The target was the 16S rRNA (guanine(966)-N(2))-methyltransferase RsmD from Spirochaetales.

Target sequence: MRVTGGKYKGYNIKCPPGEIRPTMDMVRESLFSIIDSELQGGTFLDLFGGSGIMSIEAVSRGAAKAVLIEKDKLKIPVILENLSICSEKSIFCHFISAELYLKRAKDSFDIIYCDPPFNYNHHIDLLKTFAEGKILNPGGLVLMHHPKEKPLPEILGKLKKIDTKKYGRSILDFYQG

Starting minibinder sequence: NEVFEEALELLIALGEEIEENPDKRGKRRFAELKLILERLKKKGKITEKEYRILIYYLQQRIDYAEEKNQ

The two are predicted to dock like this:
């Protein structure tokens, strides 16, 4: 995988063990083009961190801070290697579950990115947390990946679905709070 | 490398503990861990690459704690 834009464009990012379907460079480039204005100077949360590529892309393209959450211990050394290669100082990692992070978190974010594994079944619970809590800044975006077989609502509390993109069997929904 | 994995687990546990209960002892504990990591590298128990990864994470946790102190 390669960083697709910003100050780290062209940097090579290693894929961690167990990563079956890494996000394609073209998909990331398209996604970050869509959210570009909301990203500038903002804060970015990657709840299912994977390789760290989404946090790197965010800061590379102008985010002021990113926070990356990943519970899988097998991915940690690769994530840290990827971040250290960029010498990046604005990306912070928490190696706990998304649910535990959300329970403890005192930070708030302009963009929340969720790419959970396909066997994940708690998408609605996450959306409720973002709609009801303080973790999403006013007017902030939630980007939620889900299988097409697990459709998500158009509205949930203050969250309103404003766009949907299809990448094969995976759906990416854009919510604004 | 088992030594690397153990050092990483200690750093992760300490970082989470300090975030839950932030105090001045946390900075001292990070400094102690930095010295331990330097010794492990000098003794060949971890590689230079492994050391850089651990030091990167340690510094990230220090910076995060300092950011919270604004």

All structures and outcomes described here were computed predictions, and none was checked at the bench.

## Design 1: positions 53, 60 and 63

Modeling suggested that I53→S/Q60→Y/D63→M, all in the binder's third helix, greatly loosened binding relative to the starting design. I53 had rested against target L80 and E81, Q60 had hydrogen-bonded to the backbone of target strand residues I91 and C93, and D63 had only grazed target F92. The variant could not be placed reliably on the target. Serine may have given up nonpolar contact, or tyrosine may have fitted poorly against the strand.

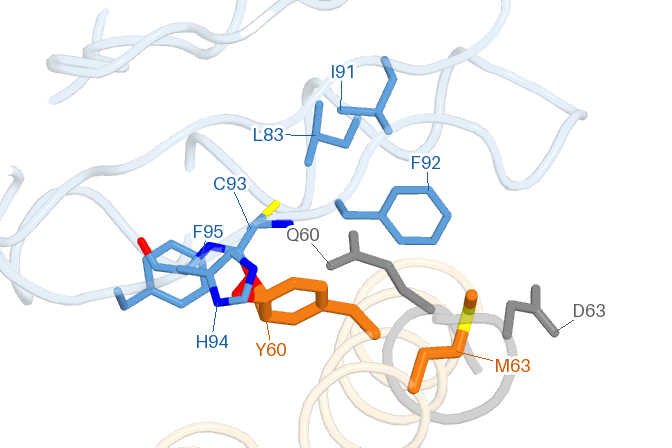
Q60→Y/D63→M near target I91, F92 and C93, with old side chains in gray, new ones in orange and target residues in blue. Each close-up shows one of several predicted models, with close polar atoms joined by dashes; the discussion ignores those that don't recur across predictions.

## Design 2: position 38

Set against the starting design, E38→K was predicted to bind equally well. Neither side chain at this second-helix position kept in contact with the target, which probably explained why a charge reversal was tolerated. The swap was not kept.

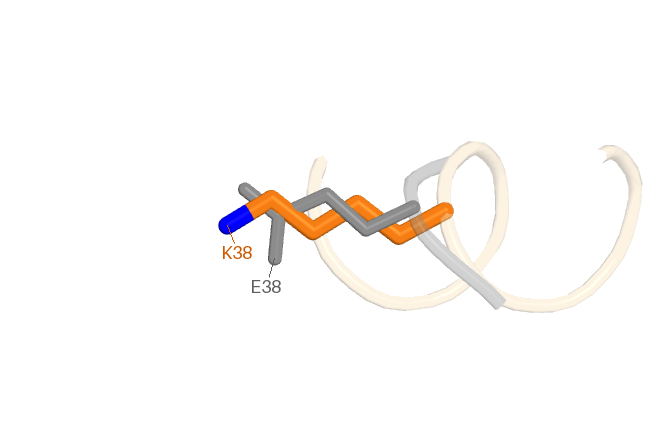
E38→K, with no target residue near enough to be drawn.

## Design 3: position 67

The binder carrying E67→L roughly matched the starting design in predicted binding. Near the end of the third helix, glutamate had formed a salt bridge with target K65, whereas leucine leaned on target F92. The nonpolar contact may have offset the lost charge pair. The starting design remained the best design so far.

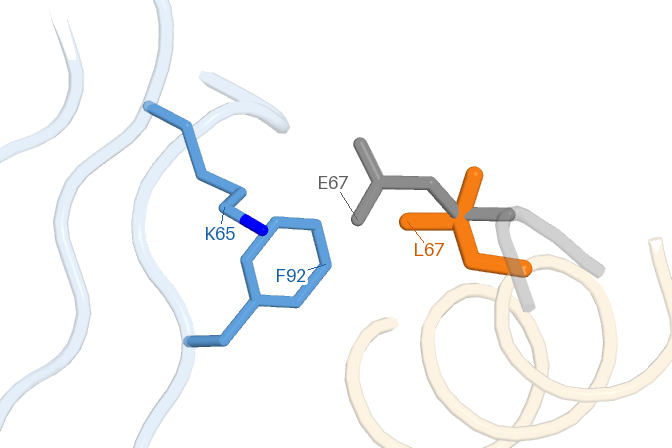
E67→L beside target K65 and F92.

## Design 4: positions 20, 60 and 64

Predicted affinity for the E20→V/Q60→N/Y64→Q variant went up, and all three swaps were carried forward. N60, a shorter amide, preserved the hydrogen bonds to the backbone of target I91 and C93. Q64 still lay against target F92 and H94, but hydrogen-bonded to H94 where tyrosine had reached target D107. In the first helix, V20 gave up a salt bridge with target R104.

Binder E19 and R61 also lost hydrogen bonds, so the contacts did not readily explain the gain. Smaller amides may have suited the strand better, but no swap was tested alone.

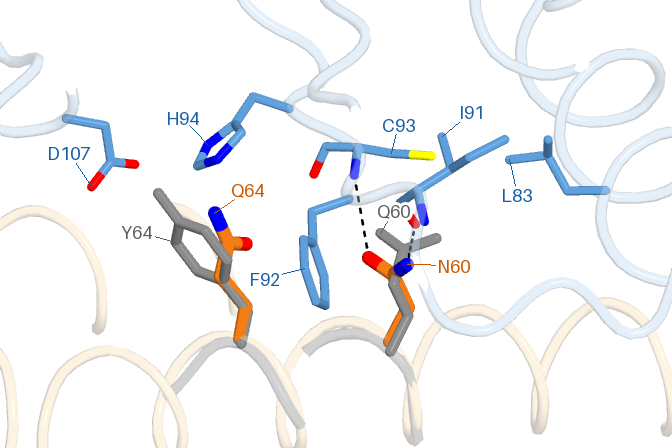
Q60→N/Y64→Q near target I91, F92, C93, H94 and D107.

## Design 5: positions 53, 60 and 64

Introducing I53→M/N60→F/Q64→L gave much looser predicted binding than design 4, with no dependable model of the complex. Phenylalanine and leucine lacked the side-chain hydrogen-bonding groups that N60 and Q64 had offered the target strand, which was a plausible cause. Methionine may also have sat poorly against target L80 and E81.

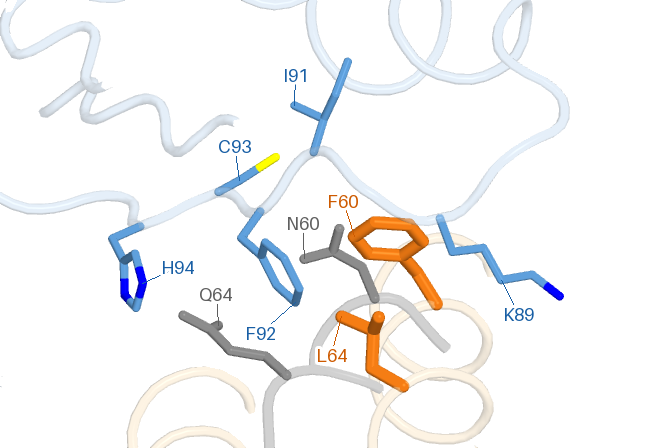
N60→F/Q64→L beside target I91, F92, C93 and H94.

## Design 6: positions 16, 53 and 56

With E16→K/I53→V/Y56→H, computed binding came out far weaker than for design 4, and the binder's placement was uncertain. E16, in the first helix, had paired with target R104, while I53 and Y56 had covered the target helix around L80. Lysine may have repelled R104, and the smaller valine and histidine may have covered that helix less well.

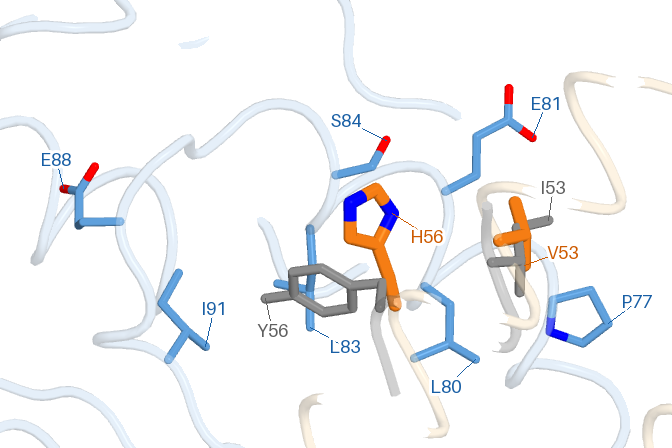
I53→V/Y56→H near target L80, E81, L83 and S84.

## Design 7: position 16

The modeled complex suggested that E16→R loosened binding compared with design 4. Arginine kept the contact with target I96 and hydrogen-bonded to the backbone of target K71 and F95, but the salt bridge with target R104 disappeared. New polar contacts from binder E9, E19 and R61 did not rescue it. A positive charge close to target R104 was a likely liability.

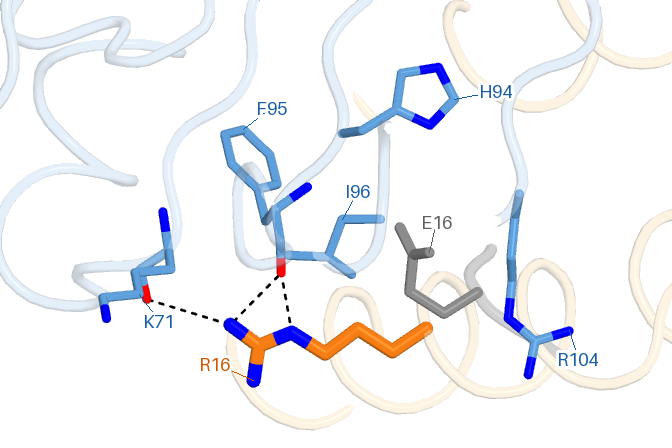
E16→R among target K71, F95, I96 and R104.

## Design 8: positions 19 and 56

For E19→N/Y56→F versus design 4, the prediction was equivalent binding, and neither swap was kept. N19, in the first helix, lost contact with target H94. F56 still covered target L80, L83 and S84 but lacked tyrosine's hydrogen bond to the backbone of target E88, suggesting that the ring mattered more than the hydroxyl. Among other shifts, binder E16 traded its salt bridge with target R104 for a hydrogen bond to H94, so that bridge appeared replaceable.

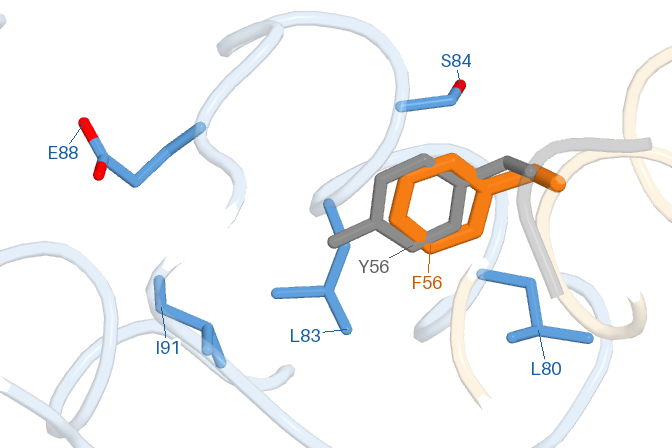
Y56→F beside target L80, L83, S84 and E88.

## Design 9: position 56

The binder carrying Y56→R fell far short of design 4 in predicted binding and had no reliable position on the target. This single swap isolated the residue that had covered target L80, L83 and S84. A flexible, charged side chain was probably a poor substitute for an aromatic ring on that largely nonpolar patch.

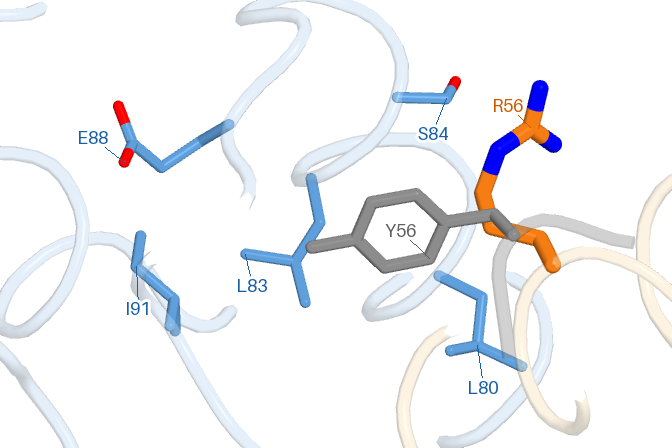
Y56→R beside target L80, L83, S84 and E88.

## Design 10: position 68

Predicted affinity for the K68→R variant rose above that of design 4, making it the best design so far. At the end of the third helix, lysine had only brushed target loop residue D107 in design 4, whereas arginine formed a salt bridge with it. Its longer reach and broad guanidinium group probably helped. A salt bridge between binder E9 and target K73 also appeared, though it had done so in designs 7 and 8 without a net gain.

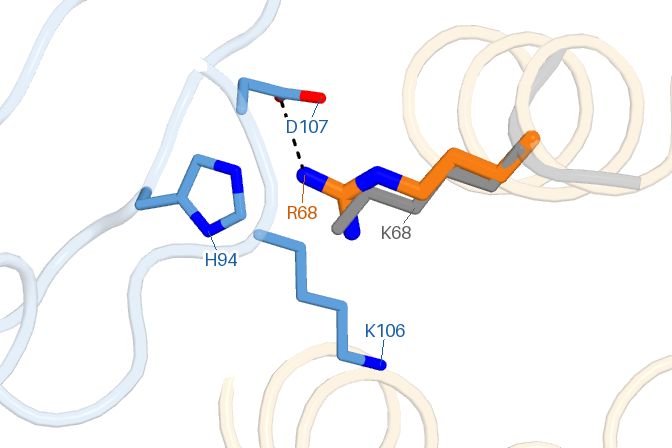
K68→R near target H94, K106 and D107.

## Design 11: positions 53, 60 and 64

Introducing I53→K/N60→L/Q64→N into design 10 gave much looser predicted binding and no trustworthy complex. Leucine could not reproduce the side-chain hydrogen bonds from N60 to target I91 and C93. Lysine brought a charge to a position facing target L80, and N64 may have been too short to reach target H94. Any of these could have contributed.

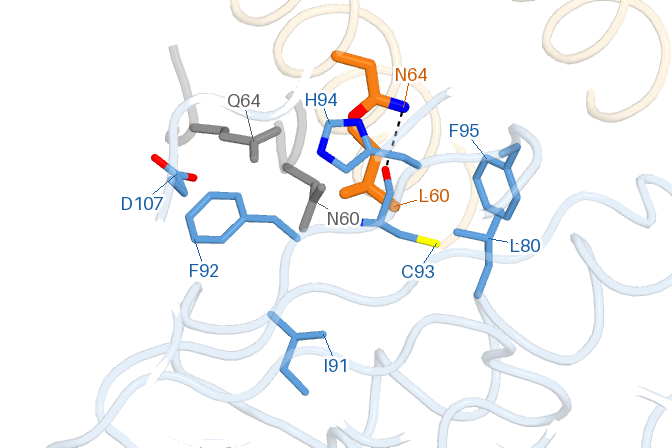
N60→L/Q64→N near target I91, F92, C93 and H94.

## Design 12: positions 53 and 61

With I53→L/R61→V, computed binding came out far stronger than for design 10, and both swaps were carried forward. Leucine retained the contacts with target L80 and E81 and also reached P77, a turn along the same helix. R61 had merely skimmed target C93 and H94, and valine made no lasting contact. Elsewhere, binder E9 settled against target K73, while binder I12 lost touch with target I76.

Leucine's branching may have fitted the helix better, and removing a long, little-used charged side chain may also have helped. This design could not separate the two effects.

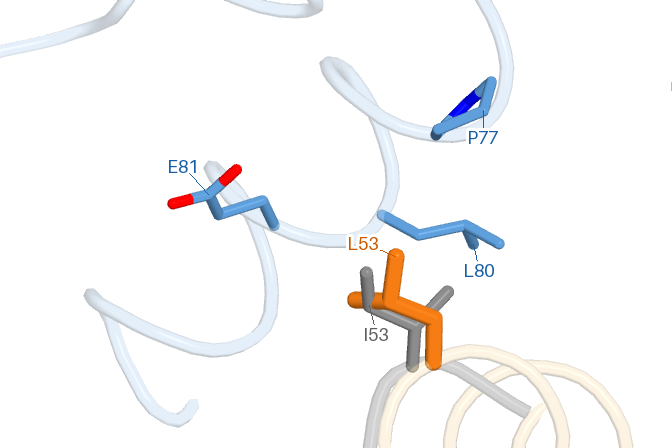
I53→L against target P77, L80 and E81.

## Design 13: positions 61 and 69

The modeled complex suggested that V61→R/N69→Q loosened binding relative to design 12. The restored arginine again only grazed target C93 and H94, and position 69, near the binder's C-terminus, had no lasting contact before or after. Binder Q64 even gained packing against target H94, so the contacts did not explain the loss.

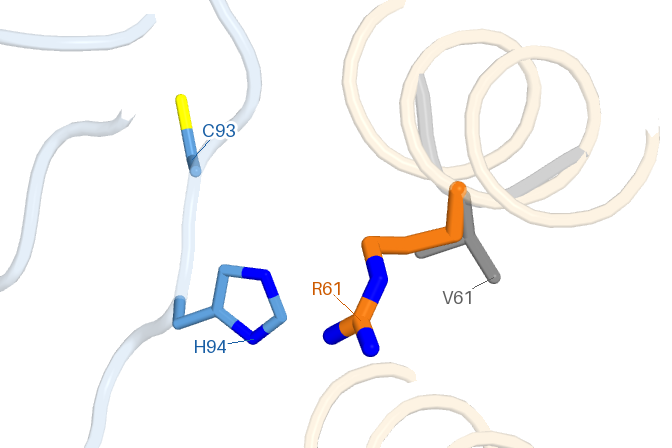
V61→R beside target C93 and H94.

## Design 14: positions 61 and 63

For V61→R/D63→G versus design 12, the prediction was much worse binding. R61 made only glancing contact with target C93 and H94, as did position 63 with target F92 both before and after. Binder E67 lost its packing against target K65. These small changes hardly accounted for so large a drop, but glycine may have destabilized the third helix, which carried much of the interface.

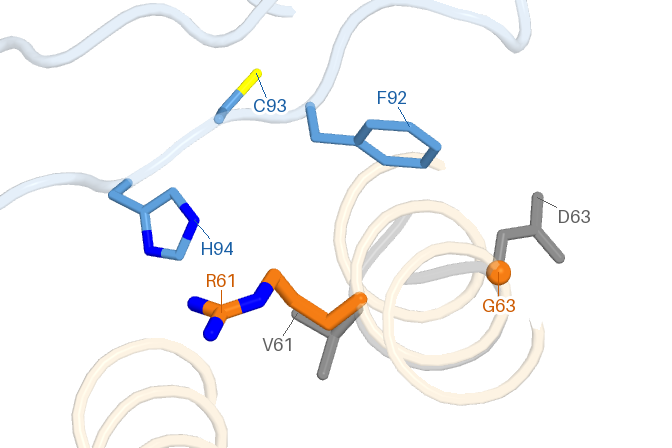
V61→R/D63→G near target F92, C93 and H94.

## Design 15: positions 38, 61 and 67

The binder carrying E38→K/V61→R/E67→L underperformed design 12 in predicted binding. K38 made no lasting contact, R61 skimmed the target strand, and L67 stayed against target F92 but lost the salt bridge and packing with target K65. E38→K and E67→L had each been neutral in the starting design, so suspicion fell on V61→R, shared with designs 13 and 14 but never tested alone.

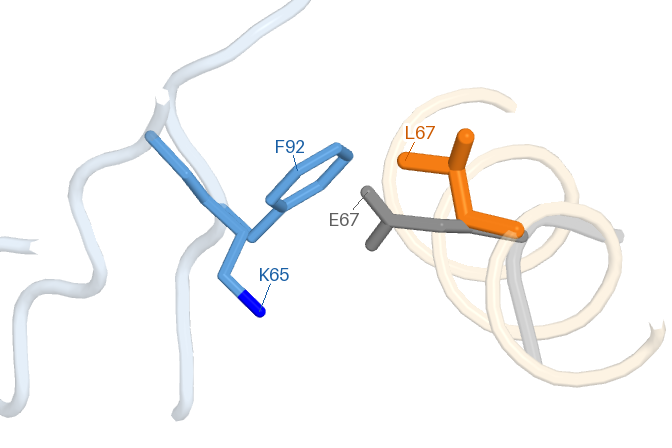
E67→L next to target K65 and F92.

## Design 16: positions 9, 53 and 67

Predicted affinity for the E9→R/L53→Y/E67→Q variant fell steeply from design 12, and no convincing bound arrangement emerged. E9, in the first helix, had formed a salt bridge with target K73, and E67 another with target K65. Neither replacement could preserve its charge pair, and tyrosine may have been too bulky for leucine's place against target P77, L80 and E81.

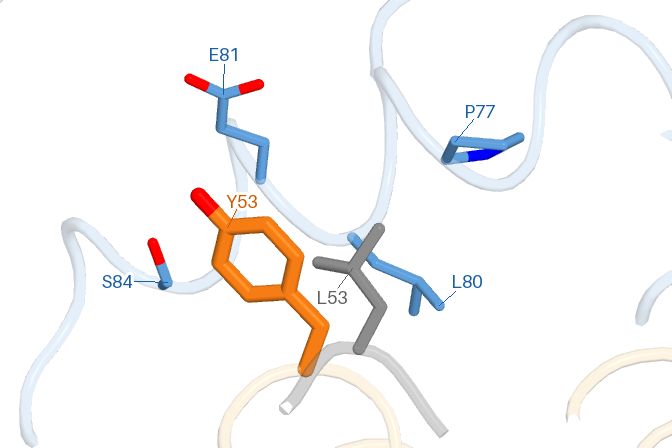
L53→Y near target P77, L80, E81 and S84.

## Design 17: positions 16 and 68

Introducing E16→T/R68→W gave much looser predicted binding than design 12, leaving the new contacts uncertain. E16 had engaged target H94, I96 and R104, while R68 had paired with target D107. Threonine was probably too short to fill glutamate's role, and tryptophan offered no positive charge. Either swap, or both, could have caused the drop.

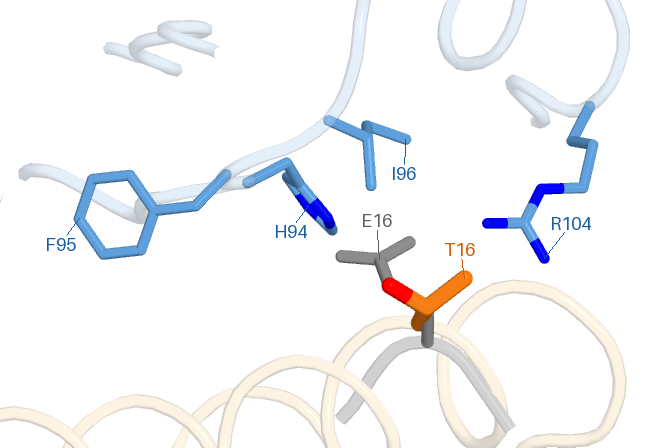
E16→T, laid onto the earlier design's pose, near target H94, F95, I96 and R104.

## Design 18: positions 49 and 53

With K49→S/L53→Y, computed binding came out far weaker than for design 12, with no reliable placement on the target. Serine removed a third-helix lysine that had paired with target E81, although it had also sat near the like-charged target K14. As in design 16, tyrosine may have crowded the target helix, but its effect was not isolated.

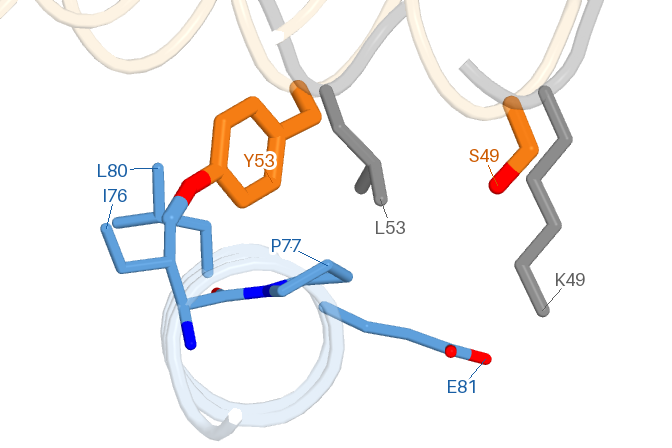
K49→S/L53→Y near target I76, P77, L80 and E81.

## The best design overall

Design 12 remained the best, with far stronger predicted binding than the starting design and a confidently modeled interface. It carried E20→V/I53→L/Q60→N/R61→V/Y64→Q/K68→R.

Final sequence: NEVFEEALELLIALGEEIEVNPDKRGKRRFAELKLILERLKKKGKITEKEYRLLIYYLQNVIDQAEERNQ

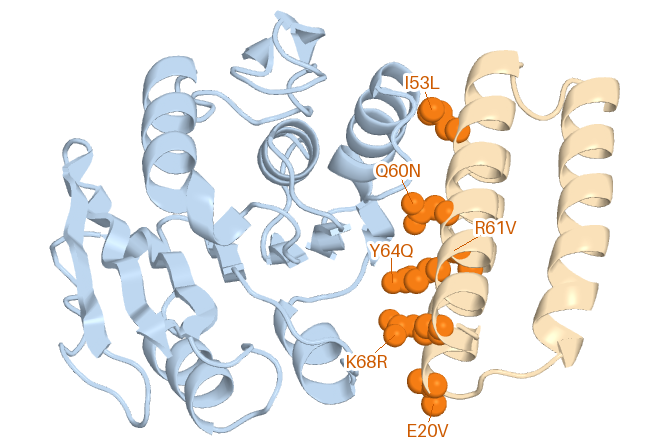
The whole final complex, with the target in pale blue, the binder in pale orange and side chains that differed from the start as orange spheres.

## What this target wanted from a binder

Against the target helix from P77 to S84, the predictions favored well-fitted nonpolar side chains: leucine at binder position 53 and tyrosine or phenylalanine at 56. Binder F4, L8, I12 and Y57 supplied further packing but were never varied. Along the target strand from I91 to H94, they favored hydrogen-bonding amides, with binder N60 addressing the backbone and Q64 addressing H94.

Around this core, the favored design paired binder E9, E16, K49 and R68 with target K73, R104, E81 and D107, respectively. Single swaps supported glutamate over arginine at 16 and arginine over lysine at 68. Positions 38 and 67 looked more permissive, and valine appeared preferable to arginine at 61.

The predictions argued most directly against arginine at 56 or 16. Evidence from combined swaps also discouraged serine, valine, methionine, lysine or tyrosine at 53, aromatic or nonpolar residues at 60, and glycine at 63 within the main binding helix.